# A nanobody against a YlxR domain-containing protein: the helical phenylalanine and its surroundings

## The site and the starting design

An exposed phenylalanine, set in a helix between two aspartates, was the most distinctive feature of the site studied here. The target was a YlxR domain-containing protein from Micrococcales, possibly represented by only one of its domains. The binder was a nanobody, numbered sequentially along the chain.

Target sequence: MDGTDRTGPRARASHAEASTRHTSSKMEPVRTCVGCRVSDSRSALLRVVVGGPGALVPDLRRCLPGRGAWLHPTGDCFDLAVRRRAFGRALRVSVPLDTAAVAEWIATHEQTTNQPSPGNRP

Starting nanobody sequence: QVQLVESGGGLVQPGGSLRLSCAASGIILEDYSVGWYRQAPGKQRELVARSYSTPLKLYADSVKGRFTISRDNDKSTVYLQMNSLKPEDTAVYYCNIARPGARGRYLFESWGQGTQVTVSS

This is the structural model for those sequences.
């Protein structure tokens, strides 16, 4: 039983009636976004890998071989990662990386999930 | 405090062009993420285009090649050039600015009041 949403009391979920227990609490793994450098659950992050010489690709099923980097799937975090040259550093490659495949994936998915935070106008 | 005022909307024939402007007061745009969204009657608001502090720009598939977002940081103004307009582009267009935060969230976000674009014969 993983914790609830980001707004719920995750730390108290152990008292969830389904778990007694004592079973060890299974927390989802945590990874650090290379863009904003803040940790989040792995499920909130996109894994990216080197998919060929100089090509950065999204790894949606988390099954591609090699070192991965983790990124919030938003244009803002992608922008920070590019500006900071974080992909090359995290993936330990010295060649320039073509990030187009990741940018395109983010553009498609950010358009469908990019919603205003609290404080929207009516 | 931030205010966003859109302008440039109107009635135009299919195939025509419009340029939307969004004047942002109370901020300096340079480090903000800026964008245009639209909402047609009975539909959810959708992203049209977004511009970031780097050259990255995102466009909805339905507008790629026809619309161009740009900004002029010195004038604190965001633009949307809309070419080859189609009836399905009819909507209220909203300017959005946001200050990025952690975890893919915005620390600050503001919306304009909207400007109507109508594409009709």
């Amino acid at each position: 039983m993983d914790g609830t949403d980001r707004t719920g009391p995750r730390a108290r979920a152990s008292h969830a009636e389904a778990s007694t227990r004592h079973t060890s609490s299974k927390m989802e793994p945590v990874r650090t976004c290379v863009g904003c450098r803040v940790s989040d659950s792995r499920s909130a992050l996109l894994r990216v890998v080197v998919g060929g010489p100089g090509a950065l690709v999204p790894d949606l099923r988390r099954c591609l071989p090699g070192r991965g980097a983790w990124l919030h799937p938003t244009g803002d975090c992608f922008d920070l990662a590019v500006r900071r040259r974080a992909f090359g550093r995290a993936l330990r490659v010295s060649v320039p990386l073509d990030t187009a495949a990741v940018a395109e994936w983010i553009a498609t998915h950010e358009q469908t999930t990019n919603q205003p935070s609290p404080g929207n106008r009516p | 405090q931030v205010q966003l005022v859109e302008s440039g909307g109107g009635l135009v024939q299919p195939g025509g062009s419009l340029r939307l402007s969004c004047a942002a007061s109370g901020i300096i745009l340079e480090d903000y993420s800026v964008g245009w969204y639209r909402q047609a009657p009975g539909k959810q608001r959708e992203l049209v285009a977004r511009s970031y502090s780097t050259p990255l720009k995102l466009y909805a598939d339905s507008v790629k090649g026809r619309f161009t977002i740009s900004r002029d940081n010195d004038k604190s103004t965001v633009y949307l050039q809309m070419n080859s307009l189609k009836p399905e582009d009819t909507a209220v267009y909203y300017c959005n600015i946001a200050r990025p935060g952690a975890r893919g969230r915005y620390l600050f976000e503001s919306w304009g009041q909207g400007t109507q674009v109508t594409v009709s014969s």

The phenylalanine is Phe78 of the target, and its acidic neighbors are Asp76 and Asp79. Alongside lie Arg83, a second helix containing Ala103, Ile106 and Ala107, and loops that include Cys36 and His72. All structures were modelled, and whether a mutation helped or hurt binding was likewise computed, never tested by measurement. For the starting design, the model could not place the nanobody on the target with confidence.

## Tyr52 and position 104

The first design carried Y52F in CDR2. With no reliable starting pose, the contacts of Tyr52 were unknown. The mutation was predicted to render the binder about as potent as the running best, which stayed unchanged. Phe52 had no dependable placement either, so the contacts could not explain the result. The exchange removes a hydroxyl but keeps the aromatic ring.

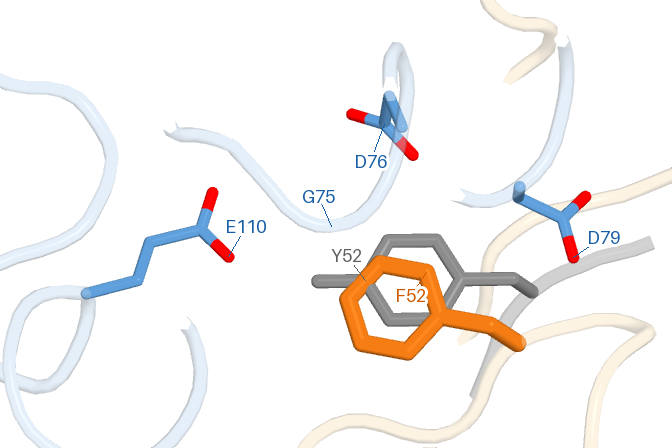
Close-up of Y52F, with the old side chain in gray, the new one in orange and target residues Gly75, Asp76, Asp79 and Glu110 in blue. These views use one predicted model apiece and draw its polar contacts as dashes; only those that persist from model to model count as bonds in the text.

The second design replaced a CDR3 glycine through G104R. Gly104, too, had no readable contacts. Predicted binding strength seemed far higher than for the running best, and G104R was carried forward. The complex now had a confident pose, in which Arg104 lay against Val38 of the target and formed a salt bridge with Asp40. The likely reason is that arginine supplied a positive charge where glycine had no side chain to offer.

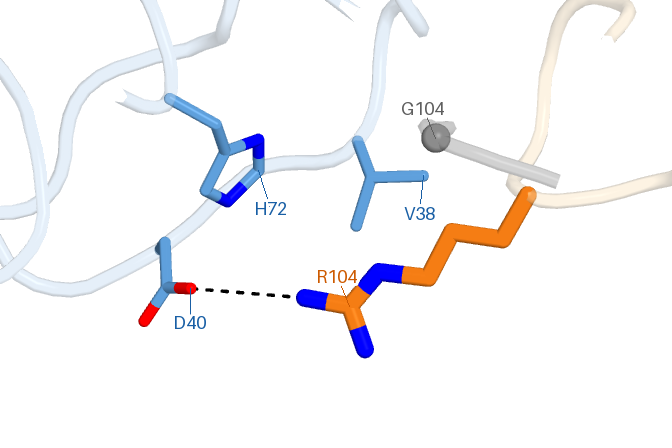
Close-up of G104R, with the old binder laid onto the new pose and target residues Val38, Asp40 and His72 drawn.

## The tyrosines and the edge of the helix

The next design combined Y52V with Y106Q. In the running best, Tyr52 rested on Gly75, Asp76 and Asp79 of the target, while Tyr106 in CDR3 covered Pro116. Scored against the running best, the pair was judged far worse in predicted binding, and was not kept. The confident pose was lost. Both mutations removed an aromatic ring, which may be why, but their effects could not be separated.

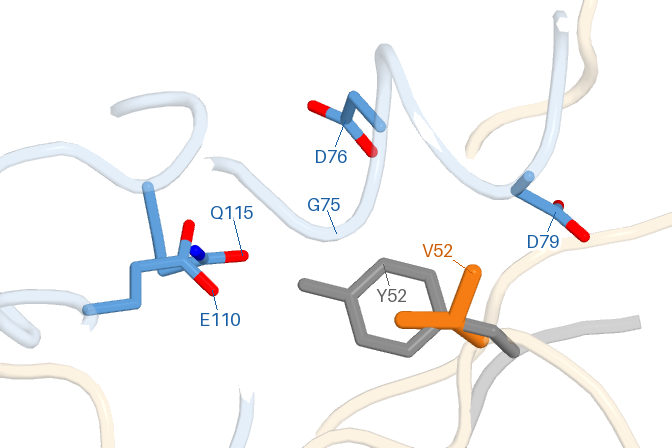
Close-up of Y52V, laid onto the earlier design's pose, with target residues Gly75, Asp76, Asp79, Glu110 and Gln115 drawn.

P100N was then tried alone in CDR3. Pro100 touched Asp76, and its backbone hydrogen-bonded to Arg83 of the target. Taken on its own, the mutation appeared neutral for predicted binding, and the running best stood. Asn100 hydrogen-bonded to Asp76 and kept the backbone bond to Arg83. The retained contacts plausibly account for the small effect.

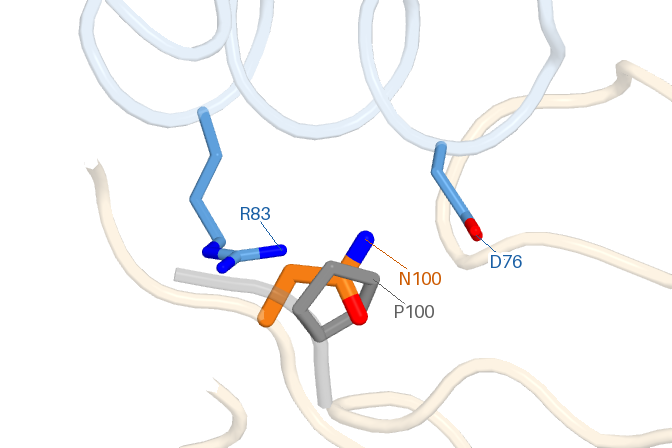
Close-up of P100N, with target residues Asp76 and Arg83 drawn.

A further design paired Y52F with S53R. Tyr52 had its contacts along the helix, and Ser53 hydrogen-bonded to Asp79 through both backbone and side chain. With both mutations applied, binding was presumably much reduced, according to the prediction, and the design was set aside. No trustworthy pose remained. Arginine carries a charge opposite to that of Asp79, yet its bulk may not have fitted where serine had been.

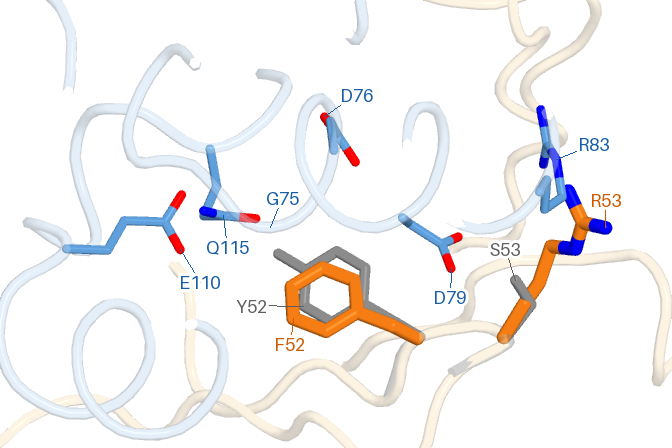
Close-up of Y52F and S53R, laid onto the earlier design's pose, with target residues Gly75, Asp76, Asp79, Arg83, Glu110 and Gln115 drawn.

Consider next Y52F together with Y106A, which again altered the tyrosines resting on the helix and on Pro116. This pair tended to worsen predicted binding, and the running best was retained. Phe52 kept the contacts with Gly75, Asp76 and Asp79, whereas Ala106 made no lasting contact. Leu58 also lost Thr112, and Arg104 lost Val38. The small alanine probably left Pro116 uncovered, though the hydroxyl missing from position 52 may have contributed.

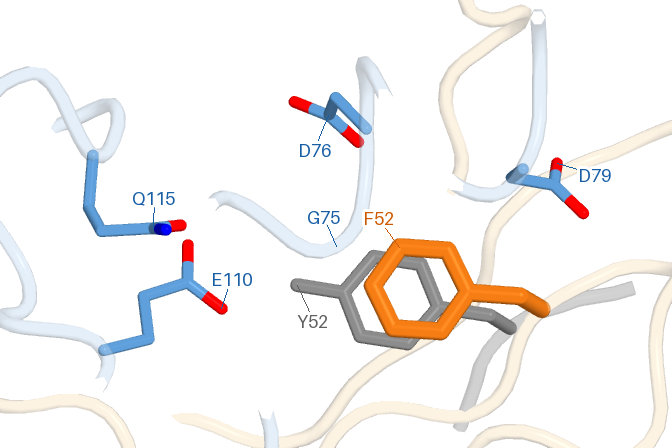
Close-up of Y52F, with target residues Gly75, Asp76, Asp79, Glu110 and Gln115 drawn.

Y52S was next combined with E109R. Tyr52 sat on the helix as before, while Glu109 in CDR3 only grazed Ser117 and Gly119 of the target. The pair was predicted to render the binder far less potent than the running best, which was kept. The model no longer gave a reliable pose. Serine is too small to replace the broad surface of tyrosine, a probable cause, but any effect of E109R remained hidden.

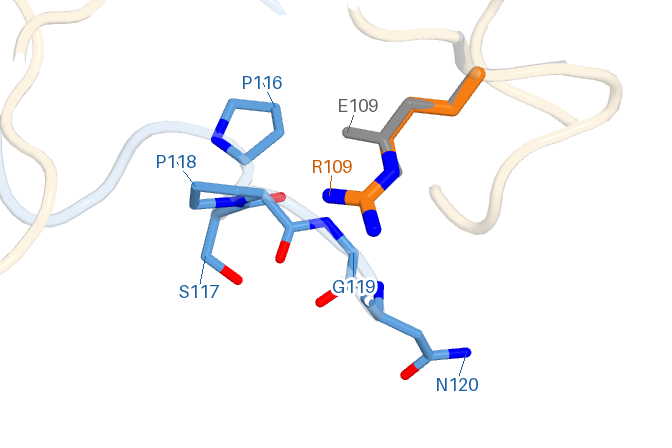
Close-up of E109R, laid onto the earlier design's pose, with target residues Pro116, Ser117, Pro118, Gly119 and Asn120 drawn.

The following design joined S53E to Y106Q, changing the serine bonded to Asp79 and the tyrosine on Pro116. Predicted binding strength seemed far lower than for the running best, so neither mutation was adopted. Again no pose could be trusted. Glutamate is larger than serine and shares the negative charge of Asp79, so crowding and repulsion are both plausible, although Y106Q may also have done harm.

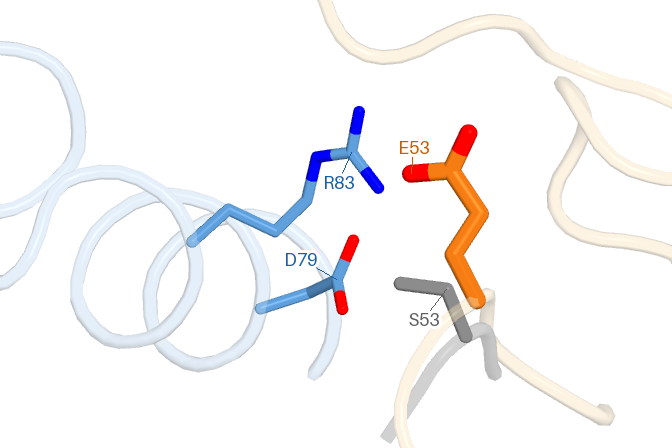
Close-up of S53E, with target residues Asp79 and Arg83 drawn.

## Positions 58, 100, 54 and 99

L58I and P100L were introduced together. Leu58 in CDR2 touched Ala107, Glu110 and Thr112, and Pro100 had its contacts with Asp76 and Arg83. Scored against the running best, this design was judged better in predicted binding, and both mutations were carried forward. Ile58 met Ile106 and Glu110, while Leu100 preserved the contacts of Pro100. Tyr52 gained hydrogen bonds to Asp76, and Arg99 came to rest on Arg83, but Thr54 lost its contacts with Asp79. Nonpolar side chains appeared to suit both positions, though the gain could not be assigned to either one.

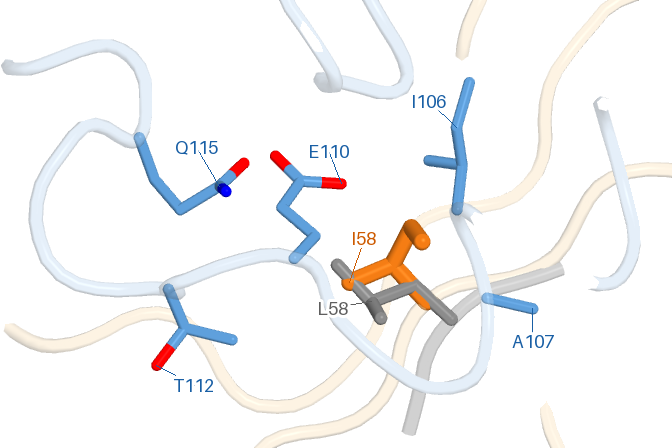
Close-up of L58I, with target residues Ile106, Ala107, Glu110, Thr112 and Gln115 drawn.

The next design added E30D and T54A. Glu30 in CDR1 had no stable contact with the target, and Thr54 in CDR2 lay against Phe78 and Val82. Taken together, the mutations appeared to favor predicted binding, and both entered the running best. Asp30 still touched nothing consistently. Ala54 covered Phe78, Asp79 and Val82, and its backbone hydrogen-bonded to Asp79. Tyr52 lost its hydrogen bonds to Asp76, and Arg45 left Pro118. A small, nonpolar residue at position 54 may have allowed the closer fit, but E30D was never tested separately.

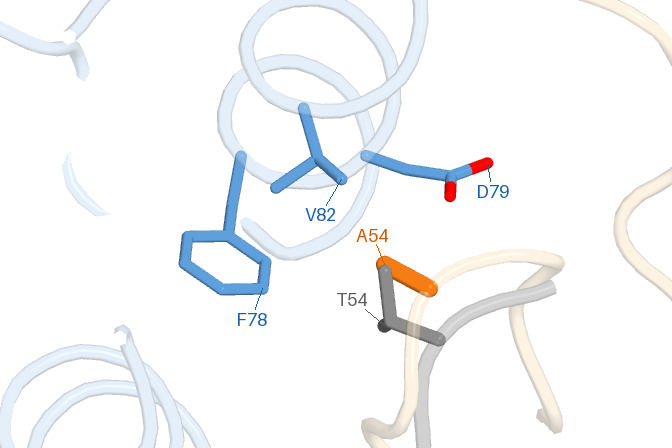
Close-up of T54A, with target residues Phe78, Asp79 and Val82 drawn.

A98L and R99D followed in CDR3. Ala98 made no steady contact, whereas Arg99 lay against Arg83 of the target despite their like charges. With both applied, predicted binding was presumably reduced, and the running best remained. Asp99 did form a salt bridge with Arg83, but the pose shifted. Leu100 lost its backbone bond to Arg83, Arg103 its backbone pairing with Cys36, and Arg104 its hydrogen bond to His72. Those losses probably outweighed the new charge pairing, together with contacts gained by Asp31, Tyr52 and Leu100.

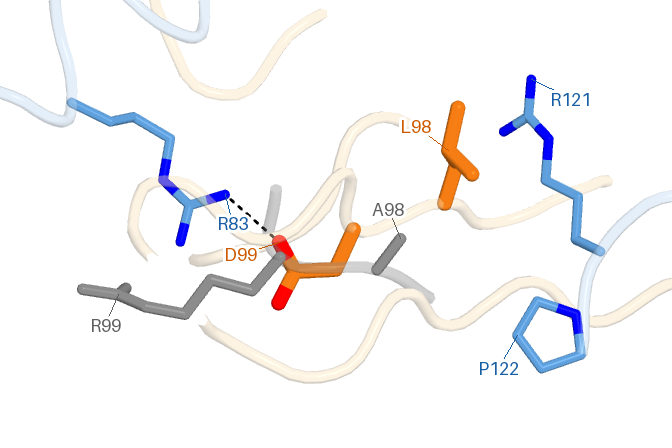
Close-up of R99D and A98L, with target residues Arg83, Arg121 and Pro122 drawn.

## Position 105 and the Leu56 pocket

Consider R105S, a single mutation in CDR3 at a residue without steady target contacts. It tended to leave predicted binding about unchanged, and the running best was not replaced. Ser105 likewise touched nothing, while Arg104 additionally met Val38. The absence of contact at position 105 is the simplest explanation.

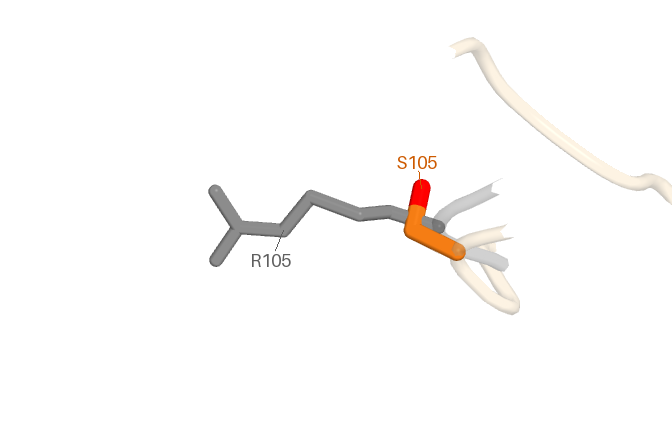
Close-up of R105S, where no target residue is close enough to be drawn.

L56R was tested alone. Leu56 in CDR2 nestled among Gly75, Phe78, Ala103 and Ala107 of the target. The mutation was predicted to render the binder far less potent than the running best, and was rejected. The confident pose disappeared. Arginine would bring a charge into largely nonpolar surroundings, a likely reason for the loss.

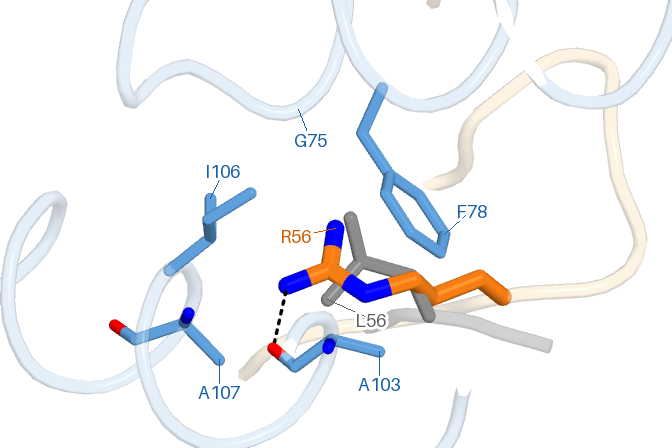
Close-up of L56R, with target residues Gly75, Phe78, Ala103, Ile106 and Ala107 drawn.

The next design coupled L56P with R104S, altering the leucine in this pocket and the arginine that now touched Cys36 and hydrogen-bonded to His72. Predicted binding strength seemed far lower than for the running best, which was retained. No dependable pose was found. Proline is nonpolar but smaller and more rigid than leucine, so it may have filled the pocket poorly. The loss of arginine at 104 could also have contributed.

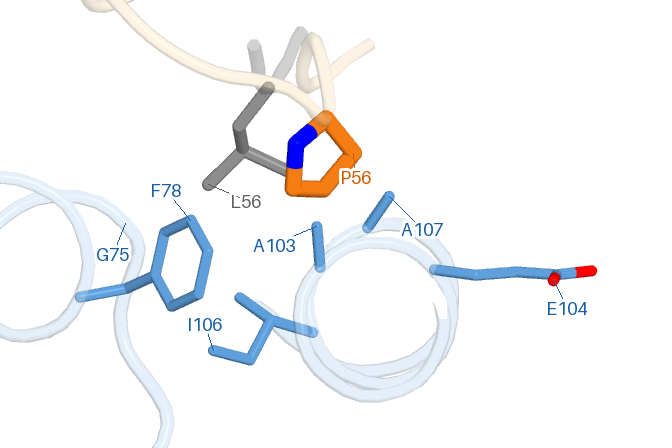
Close-up of L56P, laid onto the earlier design's pose, with target residues Gly75, Phe78, Ala103, Glu104, Ile106 and Ala107 drawn.

Y52R was paired with R104N, replacing the aromatic residue on Gly75, Asp76 and Asp79 and, once more, the arginine beside Cys36 and His72. Scored against the running best, the design was judged far worse in predicted binding, and was discarded. The pose was again unreliable. A positive charge near two aspartates evidently did not suffice in the model, perhaps because the aromatic surface was gone. The share due to R104N was unresolved.

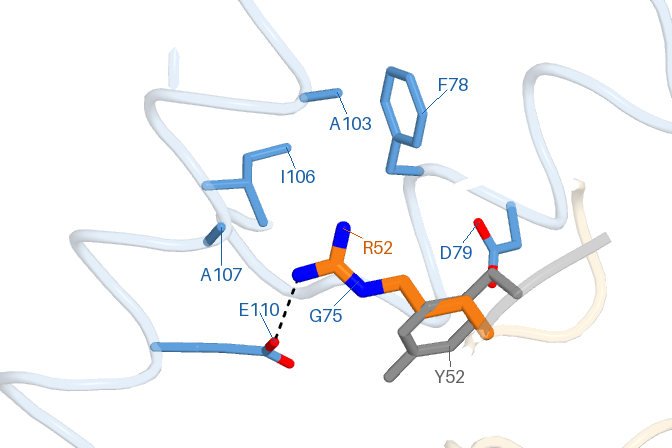
Close-up of Y52R, with target residues Gly75, Phe78, Asp79, Ala103, Ile106, Ala107 and Glu110 drawn.

Finally, L56D was combined with G101E. Leu56 occupied its nonpolar pocket, and Gly101 in CDR3 came only marginally near Leu80 and Arg83. Taken together, these mutations appeared to disfavor predicted binding strongly, and the running best stood. No confident pose survived. Aspartate is short and charged, a probable mismatch for the pocket, while the effect of G101E could not be isolated.

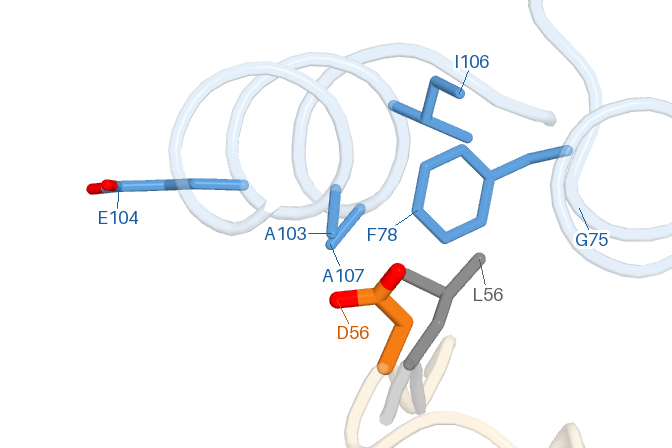
Close-up of L56D, laid onto the earlier design's pose, with target residues Gly75, Phe78, Ala103, Glu104, Ile106 and Ala107 drawn.

## The final complex

The overall best was the design carrying G104R, L58I, P100L, E30D and T54A. It was predicted to bind far better than the starting design, with a confident interface.

Final nanobody sequence: QVQLVESGGGLVQPGGSLRLSCAASGIILDDYSVGWYRQAPGKQRELVARSYSAPLKIYADSVKGRFTISRDNDKSTVYLQMNSLKPEDTAVYYCNIARLGARRRYLFESWGQGTQVTVSS

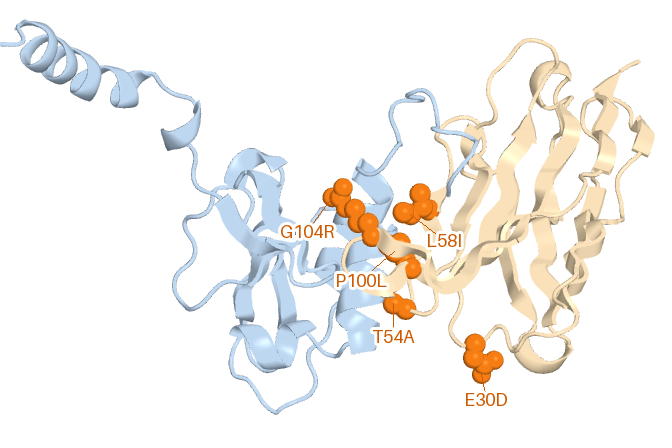
The whole final complex, with the target in pale blue, the binder in pale orange and the side chains that differ from the start as orange spheres.

## What this target wants from a binder

The predictions favored a CDR2 that covers the helix around Phe78. Position 56 called for leucine: arginine alone was strongly unfavorable, and proline and aspartate failed in combinations. Position 54 appeared to suit a small nonpolar residue, and position 58 a branched nonpolar one. At position 52 an aromatic ring seemed advisable. Phenylalanine could keep the contacts of tyrosine, but its effect in a confident pose was never isolated. Ser53 was best left small, since both larger, charged replacements accompanied large predicted losses.

In CDR3, Arg104 had the clearest support, from the large predicted gain over glycine. Position 100 tolerated asparagine, and leucine was part of an improved pair. Tyr106 was probably worth keeping while it covered Pro116. Arg103 linked the binder to Arg37 and Cys36 but was never varied. Position 105 appeared free to change. The main things to avoid were charge or poor filling at position 56, loss of the ring at 52, and a salt bridge to Arg83 bought at the cost of the surrounding contacts.